How does a binder grip a protein surface where charged side chains, small nonpolar patches and exposed backbone lie side by side? Any polar group it buries loses water and needs a new partner. The target here, a bacterial stress responsive alpha-beta barrel domain protein, poses this problem across a helix, a loop and a strand.

Target sequence: MTGAGRTEEKLMLKHIVFIKFKKDATEAEIADMEKGLRALPSIIPEIKGFEFGRDVVRAERSYDFALVAAFADLDAMKRYQVHPSHVEVVGKVKKVAEGLLAVDFTY

Starting nanobody: QLQLVESGGGLVQAGGSLRLSCTASGSSELMGWFRQGPGKEREFVASINTGDGTKYYVDSVKGRFTISRDNAKNTLYLQMNSLKSEDTAVYYCAAVTETGGTMRRHWGKGTRVTVSS

Predicted starting complex, target first:
Amino acid sequence: MTGAGRTEEKLMLKHIVFIKFKKDATEAEIADMEKGLRALPSIIPEIKGFEFGRDVVRAERSYDFALVAAFADLDAMKRYQVHPSHVEVVGKVKKVAEGLLAVDFTY
Amino acid sequence: QLQLVESGGGLVQAGGSLRLSCTASGSSELMGWFRQGPGKEREFVASINTGDGTKYYVDSVKGRFTISRDNAKNTLYLQMNSLKSEDTAVYYCAAVTETGGTMRRHWGKGTRVTVSS
């Protein structure tokens, strides 16, 4: 039900990213990516929720890492994506990622 | 739940200095300052990882502003030197907490800084 404390009928946006690491990605490189991600909520005000971690199931269908983020709307997510601090972290992701998937949905 | 109380804002002449303080009601590993100028969106100023001391600054304040923390007083500081009129804003203390891998940001009510030419 709509709450009195939100803009009426406005949905949030969930941004989900899965990463498959390169076979030669080092633990130091992955930790550097994680450190960069960990700082972003303190820097980028558009972030309303931010969780990430490494896969612990290790099944045939598993990717290696996931990020789950929340934004007020698509425009907020786009500002996050072009933010200089995020762009710096994207560079760290590209260093370790051989595959990347994303799903963006309103809720 | 987590409460942040800012102080130290005021009126200052360009070229002057001001020190903002923020006292937190609980522990936070990431704390920082944002500001919102007239008719503008809230923007990042500086943050600090209170555990390892790593500091982050927006380019426009590097060399002029210094973020620091007094662990004994659970207080975050922003030393602002060489102030410019474009630094005029409401300054907000922010803290990021983590519960079960979920990060949340908390805001103070803000303290006003006016830099006169």

Structures and outcomes alike come from computational prediction, not from experiment. Numbering is sequential along each chain and follows no antibody scheme. Residues belong to the binder unless assigned to the target. Each mutant is made from and compared with the incumbent, the best design so far.

## T54W

What happens when T54W puts an indole in CDR2? The substitution is predicted to be strongly deleterious. Thr54 only grazes target Lys35, and the mutant has no reliable binding geometry, perhaps because this edge cannot accommodate so large a ring.

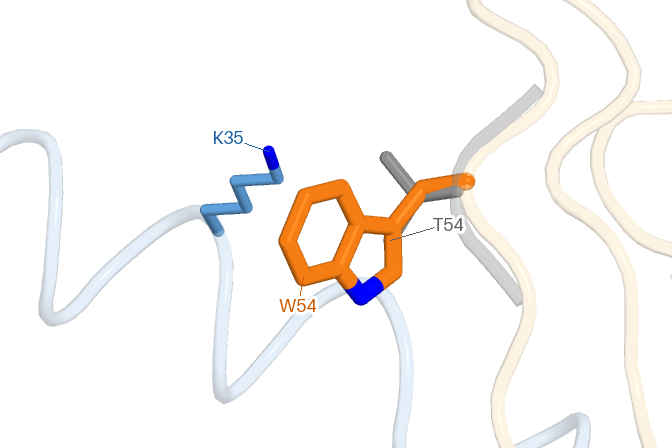
T54W laid onto the earlier pose, with the old side chain gray, the new one orange and target Lys35 blue. Throughout, dashed lines are the polar contacts of just the one model drawn; some don't hold up in repeat predictions, and the text doesn't count them.

## D52S

Can CDR2 give up a charge through D52S? This mutant is predicted to bind far worse. Asp52 forms a salt bridge with target Lys35, which short, neutral serine cannot reproduce. That loss may be why the binder can no longer be placed with confidence.

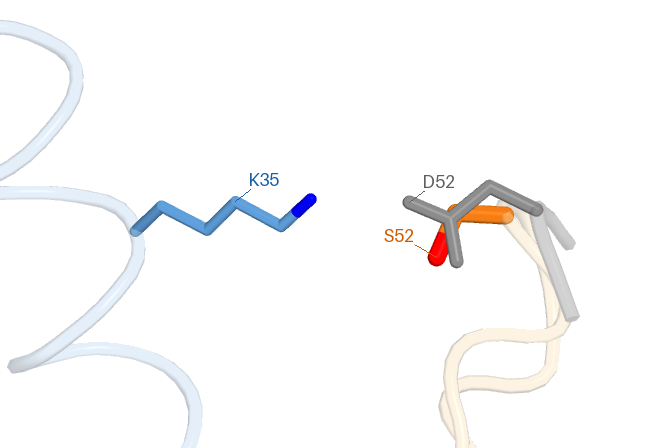
D52S laid onto the earlier pose, beside target Lys35.

## V96L

Does a longer side chain, V96L, matter at the base of CDR3? The change is predicted to be neutral and is not kept. Leucine rests against target Pro41 and Ser42 as valine does. Elsewhere, Phe34 loses some packing, Glu98 nears the like-charged target Glu51, and the Asp52 salt bridge disappears, so that bridge alone may not explain D52S.

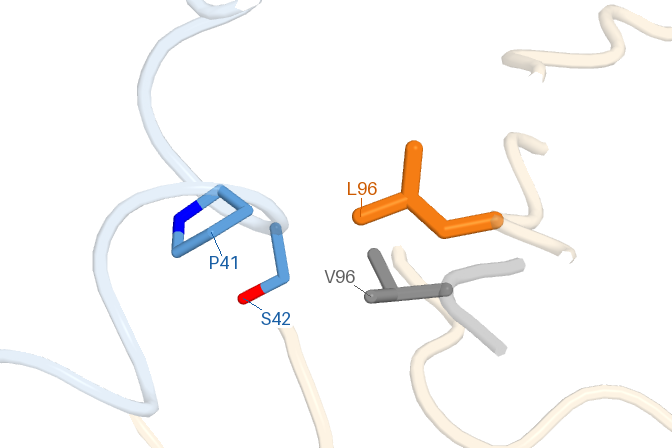
V96L with target Pro41 and Ser42.

## Y56H and G101E

What follows from pairing Y56H, just past CDR2, with G101E in CDR3? Together they are predicted to destabilize the complex greatly. Tyr56 covers target Ala39 and Ile43, while Gly101 skims target Phe50 and Glu51. The mutant's placement is uncertain; a smaller ring or repulsion between glutamates could be responsible.

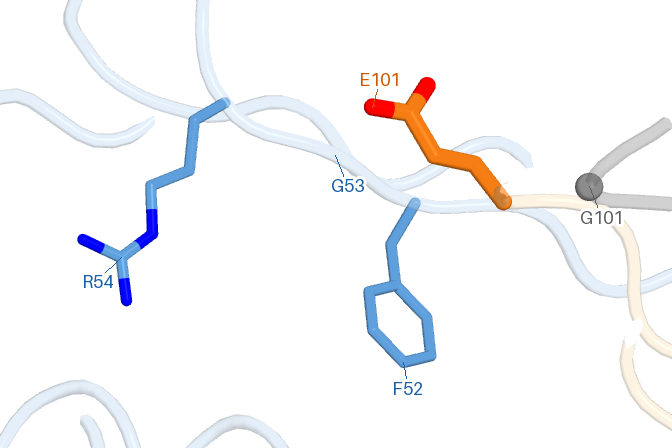
G101E with target Phe52, Gly53 and Arg54.

## R105A

How does trimming a CDR3 side chain with R105A turn out? Far worse binding is predicted. Arg105 lies against target Pro45 and hydrogen-bonds to the backbone of target Pro41, Ile44, Pro45 and Ile47. Its guanidinium suits the carbonyls exposed where a helix ends. Alanine's methyl offers them nothing, and no convincing complex emerges.

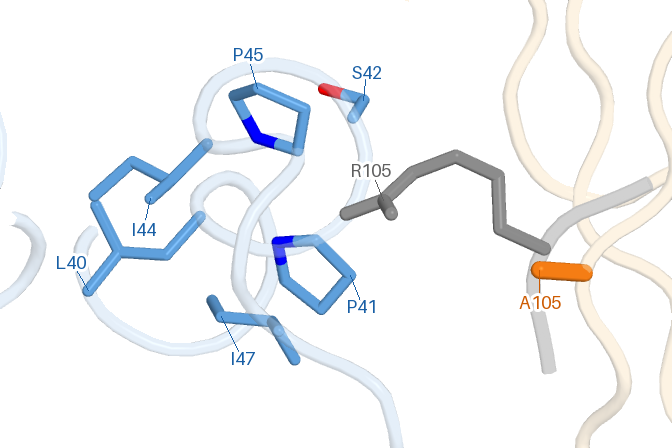
R105A laid onto the earlier pose, near target Pro41, Ile44, Pro45 and Ile47.

## E98Q and M103F

What do E98Q and M103F do together in CDR3? They are predicted to stabilize the complex, and both are carried forward. Glu98 has no steady partner, whereas Gln98 hydrogen-bonds to the backbone of target Phe50. Phe103 keeps methionine's contacts with target Pro41 and Phe50 and adds target Ile47, Lys48 and Gly49. Either gain might outweigh the losses, which include Thr102's hydrogen bond to target Glu51.

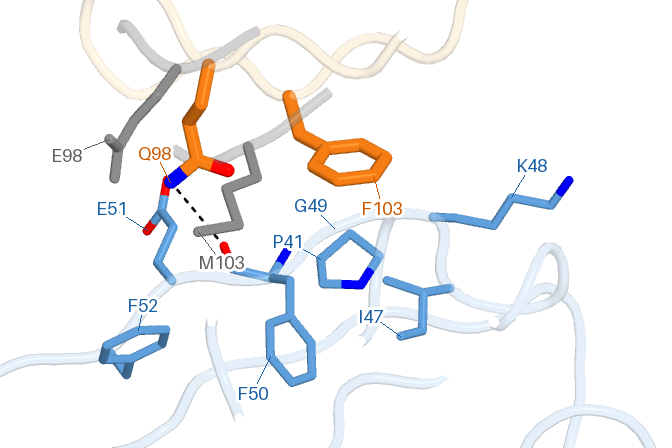
M103F and E98Q with target Pro41 and Ile47 through Phe52.

## S47I and R105Y

How does the framework substitution S47I fare alongside R105Y? The pair is predicted to be strongly deleterious. Isoleucine cannot make Ser47's hydrogen bond to target Ser42, and tyrosine cannot match arginine's spread of donors to the target backbone. Either could account for the lack of a dependable pose.

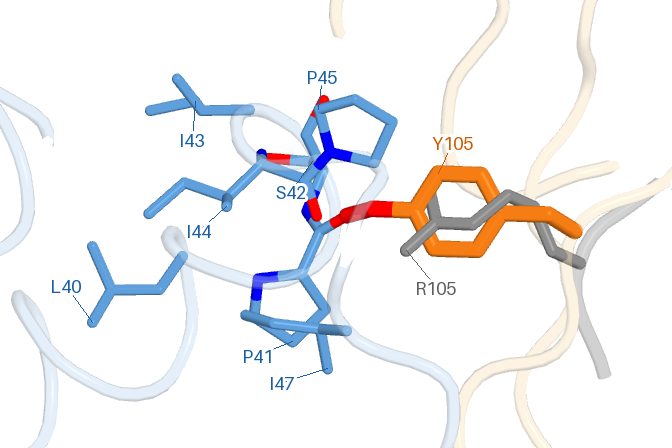
R105Y with target Leu40 through Pro45 and Ile47.

## N49D

What comes of turning a CDR2 amide into an acid with N49D? The mutant is predicted to bind better and becomes the incumbent. Asn49 has no lasting contact, but Asp49 forms a salt bridge with target Arg38, against which Leu30 now also packs. The likely benefit is complementary charge with almost no change in shape.

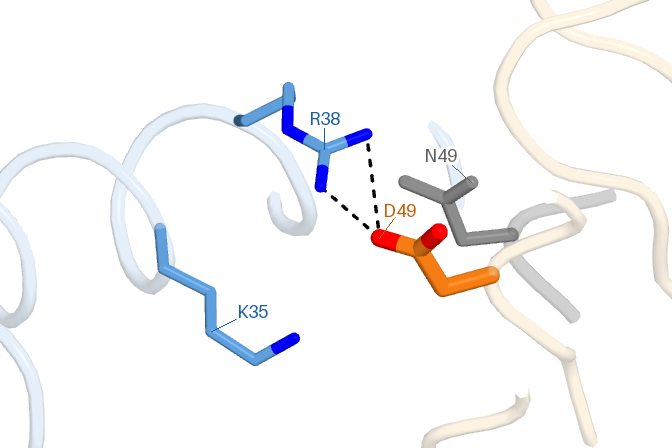
N49D with target Lys35 and Arg38.

## T50V

Does swapping a hydroxyl for a methyl next door, T50V, register? It is predicted to be beneficial and is kept. Neither residue touches the target steadily, so direct contacts do not explain the result. Arg105 regains a hydrogen bond to the backbone of target Pro45, which may reflect an indirect effect.

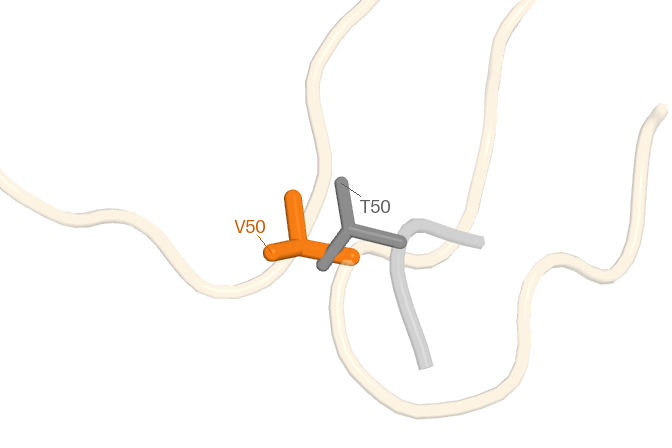
T50V, with no target residue close enough to draw.

## L30W and R105G

What if L30W enlarges a CDR1 side chain while R105G removes one from CDR3? A large destabilization is predicted. Leu30 nestles against target Arg38, Ala39 and Ser42, but the mutant cannot be positioned reliably. Losing Arg105's hydrogen bonds could suffice, so tryptophan's own effect is unknown.

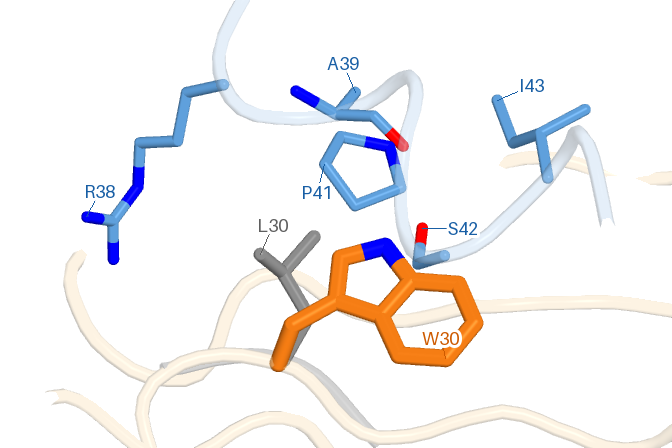
L30W laid onto the earlier pose, near target Arg38, Ala39 and Ser42.

## Y56R and V96I

How do Y56R and V96I compare with the incumbent? The mutant is predicted to bind worse. Ile96 preserves valine's contacts. Arg56 keeps target Ile43 and gains a salt bridge with target Glu88, but leaves target Ala39, while Ser47 and Thr54 lose their hydrogen bonds. The new ion pair apparently does not repay a looser fit on the helix.

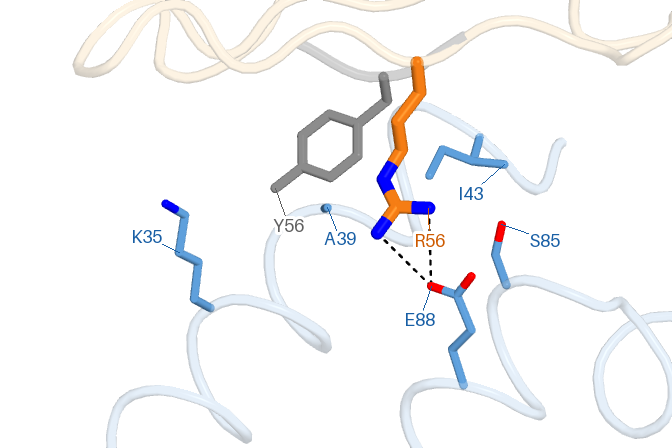
Y56R with target Ala39, Ile43 and Glu88.

## T54P and Y56N

What is the effect of T54P with Y56N? The combination is predicted to be severely deleterious. In the incumbent, Thr54 now hydrogen-bonds to target Lys35. Proline lacks the hydroxyl and constrains the loop, while asparagine offers little cover for target Ala39 and Ile43. With no trustworthy pose, both remain plausible causes.

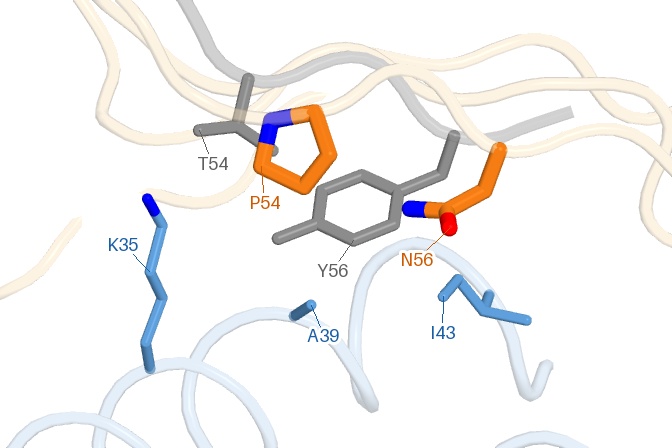
Y56N and T54P with target Lys35, Ala39 and Ile43.

## E29Q and Y56Q

What do two glutamines, E29Q in CDR1 and Y56Q, bring? They are predicted to destabilize the complex. Glu29 makes a salt bridge and a backbone hydrogen bond with target Arg38, whereas Gln29 has no steady contact. Gln56 merely brushes target Ile43 and Ser85. Lost charge pairing and lost packing may both contribute.

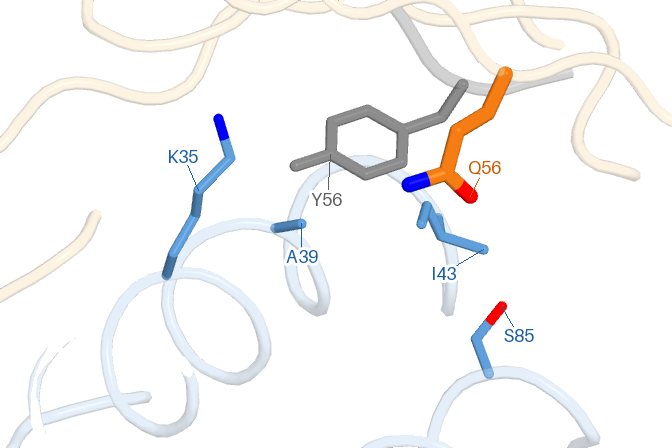
Y56Q with target Ala39, Ile43 and Ser85.

## L30R and Y56F

Where does combining L30R with Y56F lead? This mutant is predicted to bind far worse. Arg30 hydrogen-bonds to target Ser42 but gives up leucine's contact with target Arg38, whose salt bridges to Glu29 and Asp49 also vanish. Repulsion between the arginines is a reasonable inference, although Phe56 also loses contact with target Ala39.

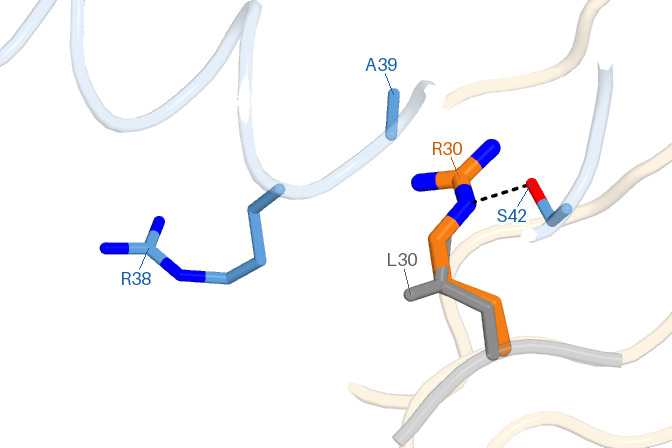
L30R with target Arg38, Ala39 and Ser42.

## G101N and R105L

How does CDR3 respond to G101N with R105L? The complex is predicted to be greatly destabilized. Asn101 gains packing and a backbone-to-backbone hydrogen bond with target Phe52, but Leu105 scarcely reaches target Pro41 and makes none of arginine's hydrogen bonds. As in the other mutants lacking Arg105, that loss probably weighs heavily.

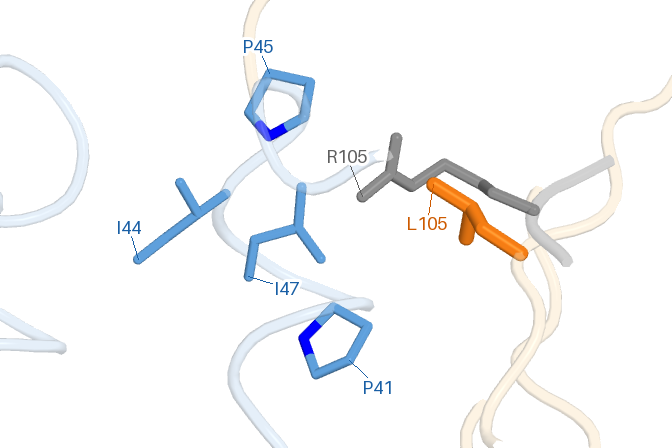
R105L with target Pro41, Ile44, Pro45 and Ile47.

## E29Y

What does an aromatic ring do in CDR1, as E29Y? It is predicted to be strongly deleterious. Tyr29 leans on target Arg38 in place of glutamate's salt bridge and backbone hydrogen bond, and Leu30 loses its contact with that arginine. The bulky ring may disturb its neighbor's fit.

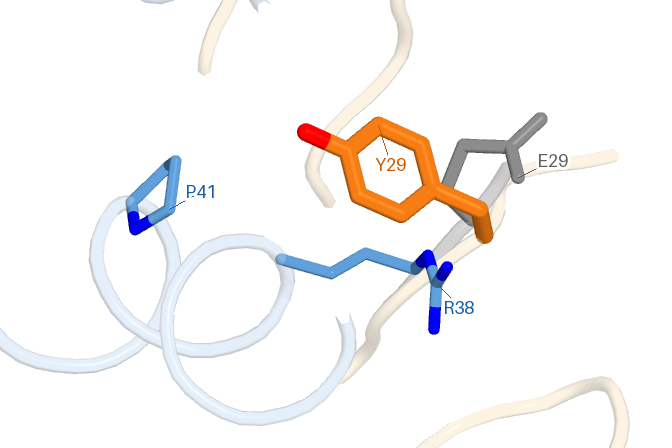
E29Y with target Arg38 and Pro41.

## V96T

Does polarity matter when V96T keeps the branched shape? Worse binding is predicted. Val96 touches target Pro41 and Ser42, but Thr96 retains only the serine. Since leucine is tolerated here, the proline ring seems to favor a nonpolar partner.

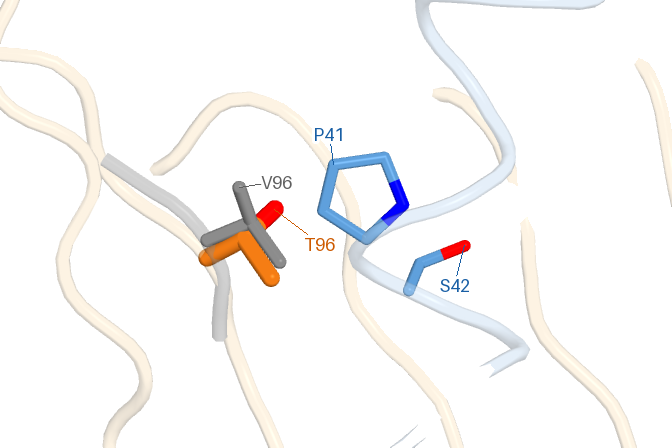
V96T with target Pro41 and Ser42.

## Q98Y

What changes with Q98Y in CDR3? The substitution is predicted to be neutral, so glutamine stays. Gln98 has no steady contact in this incumbent, while Tyr98 lies along target Arg38 and hydrogen-bonds to its backbone. That arginine's salt bridges with Glu29 and Asp49 are lost, suggesting an even trade.

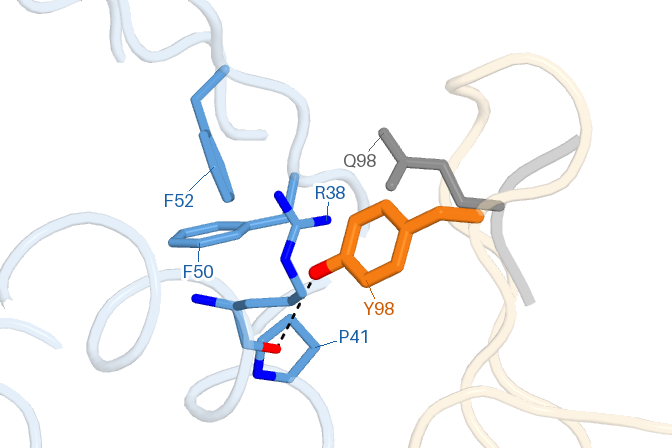
Q98Y with target Arg38, Pro41, Phe50 and Phe52.

## E29V and F103L

How do two aliphatic substitutions, E29V and F103L, fare? They are predicted to stabilize the complex, and both are kept. Val29 exchanges glutamate's polar bonds with target Arg38 for packing. Leu103 retains target Pro41 and Phe50 and adds target Arg38 and Phe52. Backbone-to-backbone hydrogen bonds now join Leu103 to target Phe50 and Gly101 to target Phe52. Closer pairing with the strand may explain the gain, though neither substitution is tested alone.

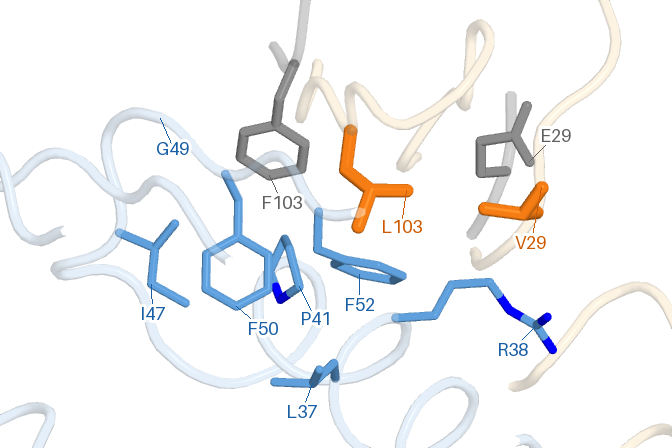
F103L and E29V with target Arg38, Pro41, Phe50 and Phe52.

## What the predictions favor

The best design carries E29V, N49D, T50V, E98Q and M103L. It is predicted to bind far better than the start, with a confidently modelled interface.

Final sequence: QLQLVESGGGLVQAGGSLRLSCTASGSSVLMGWFRQGPGKEREFVASIDVGDGTKYYVDSVKGRFTISRDNAKNTLYLQMNSLKSEDTAVYYCAAVTQTGGTLRRHWGKGTRVTVSS

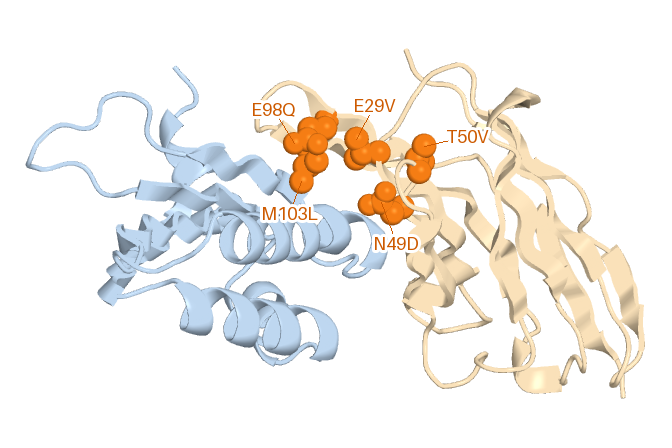
The final complex, with the target pale blue, the binder pale orange and side chains that differ from the start as orange spheres.

The predictions most consistently favor Arg105, which donates hydrogen bonds to the backbone where the target's helix turns into a loop. Along the helix, they favor nonpolar cover from Leu30, Val96 and Tyr56, supported by Phe34 and Phe44, with small, polar Ser47 meeting target Ser42. The target's Lys35 and Arg38 are matched by the acids Asp52 and Asp49, with Thr54 also bonding to the lysine. At the strand, the favored arrangement has hydrophobic Leu103 and backbone pairing through positions 101 and 103. Valine suits position 50 without any steady contact.

The predictions argue against replacing Arg105 or Asp52, placing large rings at 29 or 54, and making 96 polar. Positive charge at 30 and replacements of Tyr56 also look unfavorable, though that evidence comes only from paired substitutions.